# Shaping a minibinder for an Entamoeba exchange factor

The target is a putative guanine nucleotide exchange factor from Entamoeba, possibly a single domain of it. Its site combines strands, loops and a short helix, with hydrophobic side chains alongside polar and acidic ones.

Target sequence: MLYSKEEKRYLYCGNVVKEFITTENTYCEQLGVVENLIHQPLIKQEKPLLTPEQIKLIFGGVSVIYGVNTALLQNLREKLSVYTQSSRFGHIVLTFTPLLRVYSDYCQTYPQVSQLVSSMKVPHPFGTFYKLQMKQAPEHLQRFDLLSLLITPIQRLPRYRLLLKDLLKHLRPSDIDYEDVKKALNEIEKVTSFVNTQSKKQENMEKVVNLYSQIKGIPEDIQLIQPGRELINSTSVLMKQKYVQLTDNGKEIAVLTIPLFNQMKKEPNNLLIKTPTITTNFIEKEMPVDIILFTDIILFVEKNKSLFSGETLQFRLVINIGDAAIFRNNNEIQIRYSEETIKLIFADKENEDLWYNILSDTFVHCHDIIQNLQQRRKSLRY

Starting binder, 66 residues in three helices: MRRIRHLPDSPIEQFLEFLEVFRELKKEFGGDRERLRREFKKAVKEVKPDMESQNIYELFNILSEL

Predicted starting complex, target first:
Amino acid sequence: MLYSKEEKRYLYCGNVVKEFITTENTYCEQLGVVENLIHQPLIKQEKPLLTPEQIKLIFGGVSVIYGVNTALLQNLREKLSVYTQSSRFGHIVLTFTPLLRVYSDYCQTYPQVSQLVSSMKVPHPFGTFYKLQMKQAPEHLQRFDLLSLLITPIQRLPRYRLLLKDLLKHLRPSDIDYEDVKKALNEIEKVTSFVNTQSKKQENMEKVVNLYSQIKGIPEDIQLIQPGRELINSTSVLMKQKYVQLTDNGKEIAVLTIPLFNQMKKEPNNLLIKTPTITTNFIEKEMPVDIILFTDIILFVEKNKSLFSGETLQFRLVINIGDAAIFRNNNEIQIRYSEETIKLIFADKENEDLWYNILSDTFVHCHDIIQNLQQRRKSLRY
Amino acid sequence: MRRIRHLPDSPIEQFLEFLEVFRELKKEFGGDRERLRREFKKAVKEVKPDMESQNIYELFNILSEL
């Protein structure tokens, strides 16, 4: 008996829904191993293997997700024994999507969970306990280590997206299920995008921490590591600026930046005068530096060469973007900060063009944030 | 111990005063550059509380090259 084109289309839709339910069952089975074979028996141990804080960190999120997703699975099984033109699969999934907040929380804590669990492999007592408990799992799950099971909520979100997209391709706008499936897909995509953004922020923070450990001489009251500060990019340039040269009888004794010199000359008067043989001149110097661009600051470092440590980075200057302005004049990028103008000289025009765009976009974005905060403060005061 | 009672008016004379403070602190803390730098910052802040830390550390680096 041949199926009509409409019947074949609904057979394809039914196959996708069946795959969704079948894979949801496998997912819930994996979560159930963690909750029922590991978490609950662990709590019942006469001698504690883990602290209450460790148990909450490792299992708290999975315990919630297990409850939420078994409810989803049960609803799907009760209401969708067979997929037909009257089926409302998309409604069931859409009703579930507000609960996806627990997935966002889970993804945020997973790096901490992963680090802790990795430290507790055999011969750690918990690792031994886990290995023993897994003998009671279904045969096809017995070889899974704990992290392989704990990653499954993070892996499940992209699979939901793919399955809903595939279903939507086989639906027409006139189908009863079309709009709810489309809405459910949109909600899944929002959560998936948020999760990916959080993972990138964690990677970025790790880069900032590593960078901080490589830089010598950072003043202790400059907090390079801050919430919301992200590393954008870095490059090598020639930094050119004016200095005050101090000379004693024609011999240079020191070269000071303009900001340092100006902070020295603001002292109160003192009639106890020295008769200096020392004079001042303004000079301009170039130096090779690496600039490291963050969302709100520009960090300038110098590469140091040492017989013992090899290359190290030496702190040179930090500029708060909110207090600075950027300009471009005839093959030079200029930053005005405090009482000084700093010129950045790039190796070629292509790099200069690229970095002007990067820096300008960052300056605009940073200044926009500051302006918006100032407007909020004005609104609160009346 | 490292007190600057009469900070001069001119930046040049202040530079020389800070050079002497640095030399005195180096005698006591010269084996630990990080501690020397923190003690130098503390001494500068006693007479110039508004001087920015990055400027103090620039000054420290200049003086340590002399």

All structures and outcomes here are computed, with binding judged from modelled interfaces rather than measured. Each trial mutates the template, meaning the best binder so far.

## Trial 1

Problem: What does Glu13Val + Phe15Ile + Met51Asp do? Binder Glu13 touches target Lys274, Phe15 rests on target Leu246, Ala254 and Leu256, and Met51 meets target Leu260 and Gln263.

Solution: The combination is predicted to be severely damaging, and the template stays. No reliable binding arrangement emerges. Shrinking Phe15 or placing a charge beside target Leu260 could spoil hydrophobic packing, but the effects cannot be separated.

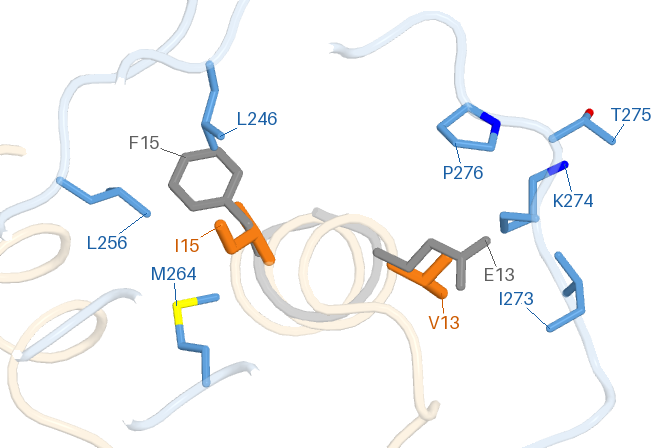
Phe15Ile and Glu13Val overlaid on the template's pose, with old side chains gray, new ones orange and target residues, including Leu246, Leu256 and Lys274, blue. The close-ups each come from a single predicted structure, whose polar contacts are dashed; the description keeps to bonds found in a majority of the models.

## Trial 2

Problem: How does Leu16Tyr + Asn55His fare? Binder Leu16 contacts target Ile278, while Asn55 touches target Leu260 and hydrogen-bonds to Gln263.

Solution: This pair is predicted to be advantageous, and the variant becomes the template. Tyr16 lies against target Ile253 and hydrogen-bonds to Asp248, while His55 meets target Pro259 and Gln263. The rings may cover these surfaces better, though neither can be credited alone.

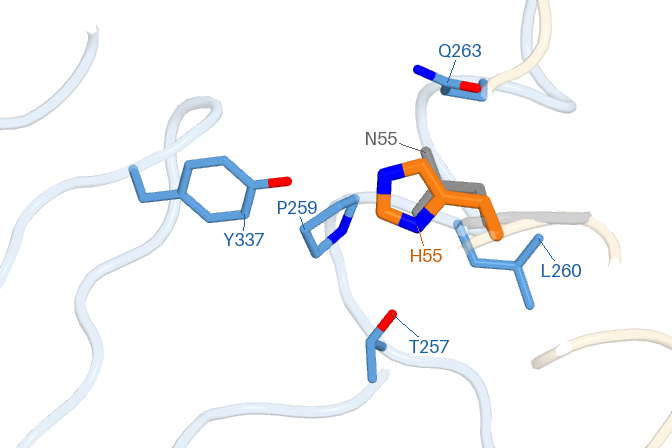
Asn55His near target Pro259, Leu260 and Gln263.

## Trial 3

Problem: What follows from Lys42Glu + Lys48Phe + Leu63Val? Binder Lys48 touches target Met264 and hydrogen-bonds to the Gln263 backbone. Lys42 and Leu63 have no lasting target contact.

Solution: The mutations are predicted to be tolerated, with no clear gain, so the template is unchanged. Phe48 keeps the Met264 contact without the hydrogen bond, suggesting that the bond is dispensable. Glu42 and Val63 still make no consistent contact.

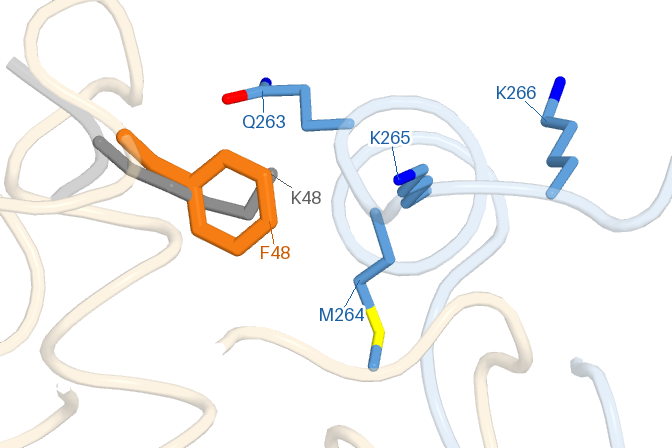
Lys48Phe beside target Gln263 and Met264.

## Trial 4

Problem: What is the effect of Lys41Arg + His55Phe? Binder Lys41 forms salt bridges with target Glu220 and Asp221, and His55 lies against target Pro259 and Gln263.

Solution: Both together are predicted to be tolerated, leaving the design about level, and neither is adopted. Arg41 preserves the salt bridges, while Phe55 retains the histidine's partners and adds target Leu260. Keeping a positive charge and a ring probably preserves what each position supplies.

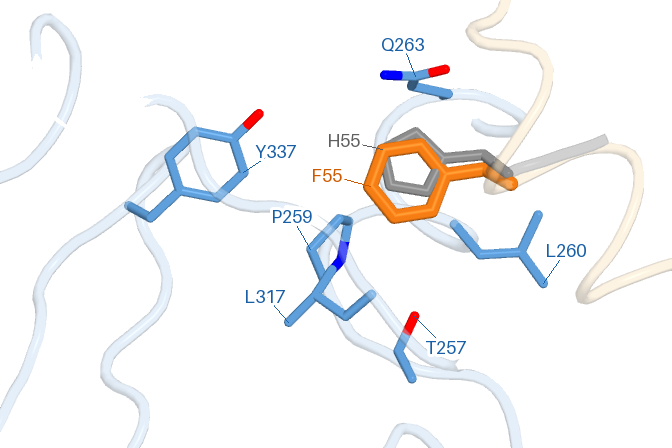
His55Phe with target Pro259, Leu260 and Gln263.

## Trial 5

Problem: What happens with Leu66Tyr? Leu66, the binder's C-terminal residue, only grazes target Ile253.

Solution: The mutation is predicted to be tolerated without improving on the template, which stands. Tyr66 settles against Ile253, but binder Tyr16 loses its hydrogen bond to target Asp248, and Pro11 its contact with target Lys265. These changes may offset each other.

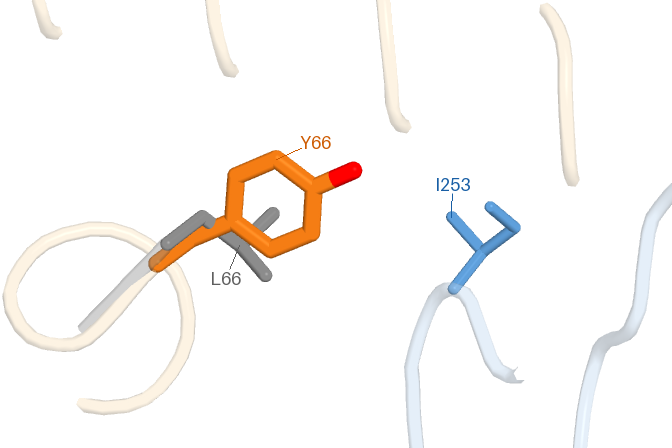
Leu66Tyr next to target Ile253.

## Trial 6

Problem: How does the design respond to Ile12Leu + Leu59Pro? Binder Ile12, in the first helix, contacts target Leu246 and Ile278. Leu59, in the third, contacts target Leu260.

Solution: The pair is predicted to be highly damaging and is discarded. The model cannot place the binder with confidence. Proline is the likelier cause, since it lacks the backbone hydrogen a helix needs, although Leu12 may also fit poorly.

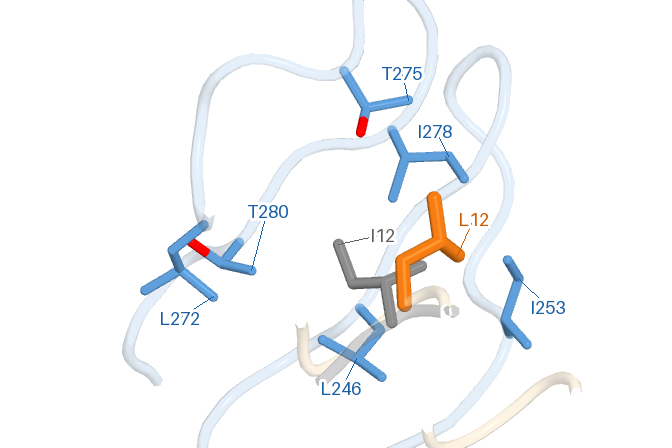
Ile12Leu overlaid on the template's pose, near target Leu246 and Ile278.

## Trial 7

Problem: What comes of Phe15Met + Phe18Ile + Ile62Glu? Binder Phe15 sits against target Ile253 and Ala254, Phe18 brushes target Met264, and Ile62 touches target Leu256.

Solution: This set is predicted to be severely damaging, so the template remains. There is no dependable complex to inspect. Removing the aromatic rings could loosen the interface or the binder's core, and Glu62 may bring a charge too near a hydrophobic surface.

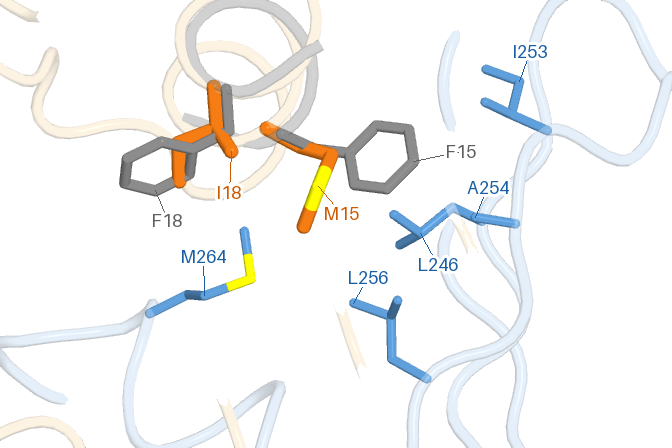
Phe15Met and Phe18Ile overlaid on the template's pose, with target Ile253, Ala254 and Met264.

## Trial 8

Problem: Where does Tyr16His + Arg38Lys + Glu58Met lead? Binder Tyr16 touches target Ile253 and hydrogen-bonds to Asp248, and Arg38 skims target Glu220. Glu58 contacts target Leu260 and hydrogen-bonds to Thr257, including its backbone.

Solution: The changes are predicted to be strongly damaging and are dropped. The binder's placement becomes uncertain. Methionine cannot reproduce glutamate's hydrogen bonds, and histidine offers less hydrophobic surface than tyrosine, so either might contribute.

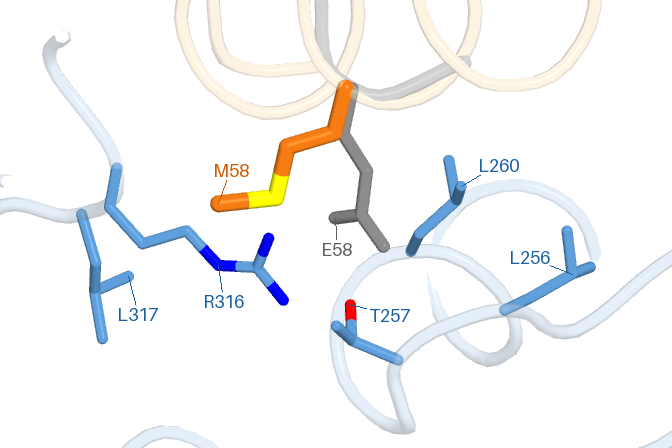
Glu58Met overlaid on the template's pose, near target Thr257, Leu260 and Arg316.

## Trial 9

Problem: What does Phe15Trp + Glu52Trp + Gln54Glu bring? Binder Phe15 contacts target Ile253 and Ala254, and the Glu52 backbone hydrogen-bonds to target Gln263. Gln54 touches target Phe315 and hydrogen-bonds to Tyr337 and the Val318 backbone.

Solution: Together these are predicted to be severely damaging, and the template holds. No trustworthy arrangement is found. The tryptophans may be too bulky, and Glu54 loses glutamine's ability to donate side-chain hydrogen bonds. Every variant replacing Phe15 has fared badly, but each carries other mutations.

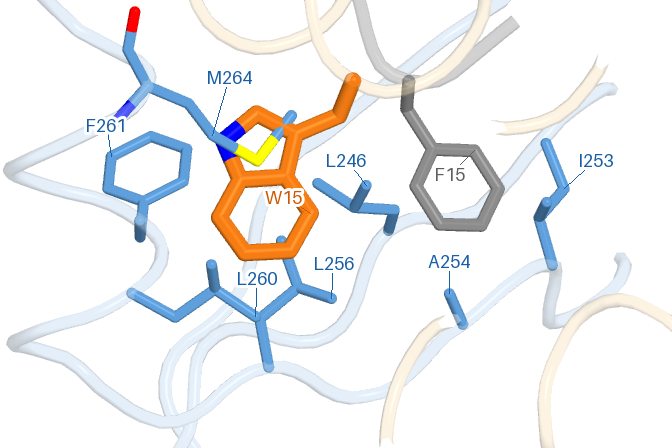
Phe15Trp overlaid on the template's pose, among target Leu246, Ile253, Ala254 and Leu256.

## Trial 10

Problem: How does Lys41Leu fare? From the binder's second helix, Lys41 forms salt bridges with target Glu220 and Asp221.

Solution: The mutation is predicted to be damaging and is not kept. Leu41 finds no stable target partner, and binder Tyr16 loses its bond to target Asp248. Since the Arg41 variant holds level, the missing positive charge is the likely explanation.

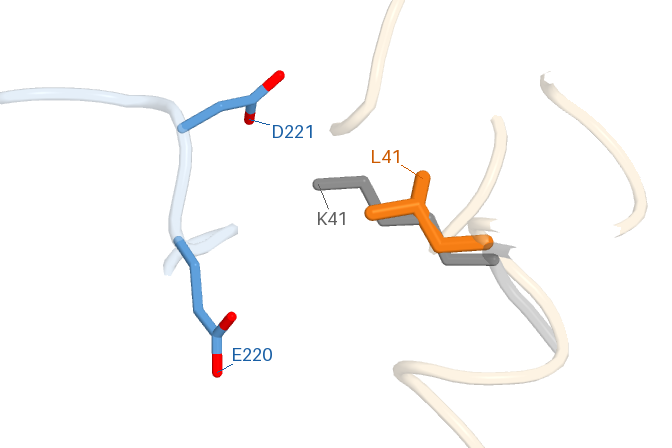
Lys41Leu opposite target Glu220 and Asp221.

## Trial 11

Problem: What results from Lys48Phe + Met51Leu + Glu52Leu, all in one binder loop? Lys48 touches target Met264 and hydrogen-bonds to the Gln263 backbone. Met51 touches Gln263, and Glu52 bonds to it through its own backbone.

Solution: The trio is predicted to be advantageous and enters the template. The binder shifts: Phe48 covers target Leu260, Gln263 and Met264, Leu51 meets Pro259 and Leu260, and Leu52 grazes Tyr337 and Ser338. Binder Phe18 also closes on target Met264, while Tyr16 lets go of Asp248. A more hydrophobic loop probably suits the target's short helix. Phe48 brings no net gain in trial 3, so any benefit from it may depend on its neighbors.

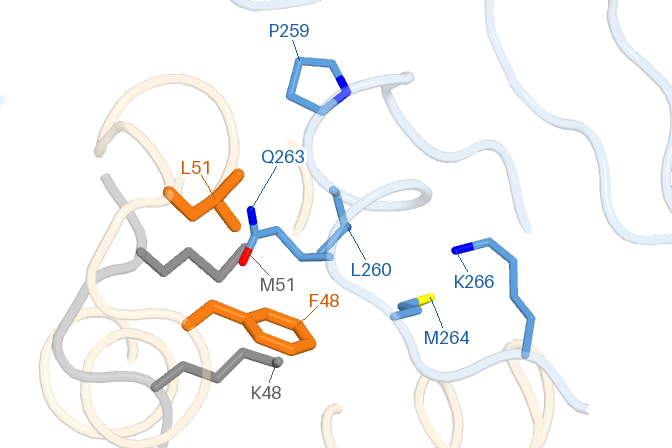
Lys48Phe and Met51Leu against target Pro259, Leu260, Gln263 and Met264.

## Trial 12

Problem: What does Ile62Thr do? In the current template, binder Ile62 makes only glancing contact with target Val255.

Solution: This mutation is predicted to be advantageous and is carried forward. Thr62 touches Val255 just as lightly, so the contacts do not explain the gain.

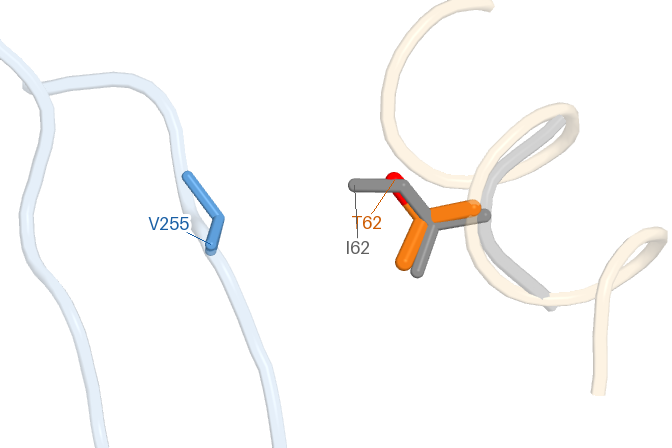
Ile62Thr beside target Val255.

## Trial 13

Problem: What is the effect of Pro11Tyr? Binder Pro11, at the start of the first helix, rests on target Phe261 and Lys266.

Solution: The substitution is predicted to be damaging, so proline stays. Tyr11 reaches target Leu246, Phe261, Met264 and Thr280, but binder Ile12 loses target Leu246 and Ile253, and Phe15 also loses Ile253. Despite some new contacts elsewhere, the larger ring seems to displace well-fitted neighbors.

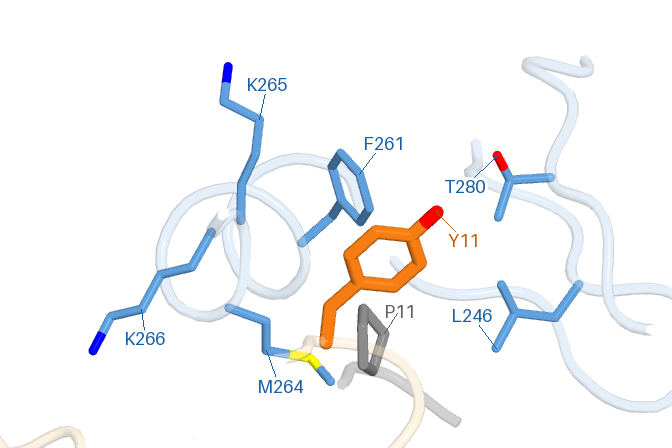
Pro11Tyr among target Leu246, Phe261, Met264 and Thr280.

## The resulting design

The best design comes from trial 12 and carries Leu16Tyr + Lys48Phe + Met51Leu + Glu52Leu + Asn55His + Ile62Thr. It is predicted to be far better than the start, with a confidently modelled interface.

Final sequence: MRRIRHLPDSPIEQFYEFLEVFRELKKEFGGDRERLRREFKKAVKEVFPDLLSQHIYELFNTLSEL

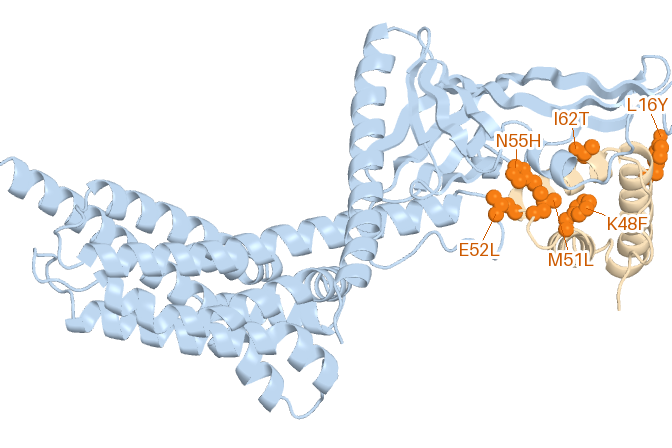
The whole final complex, with the target pale blue, the binder pale orange and side chains that differ from the start as orange spheres.

## What this target wants

The predictions favor hydrophobic coverage of the target's strands and short helix. Binder Ile12, Phe15 and Tyr16 gather around target Ile253, with Pro11 against target Phe261. Binder Phe48, Leu51 and Leu59 surround target Leu260, and Leu52 reaches target Tyr337. A ring, histidine or phenylalanine, suits binder position 55 beside target Pro259, and threonine is preferred to isoleucine at 62.

Among polar contacts, the clearest predicted preference is lysine or arginine at binder position 41, facing target Glu220 and Asp221. Binder Gln54, bonded to the target's Val318 backbone, and Glu58, now paired with target Tyr243 and Arg316, also appear worth keeping.

The predictions argue against leucine at binder position 41 and tyrosine at 11. Less certainly, because these mutations come only in groups, they also disfavor replacing Phe15, introducing an acid at 51 or 62, and putting proline inside the third helix.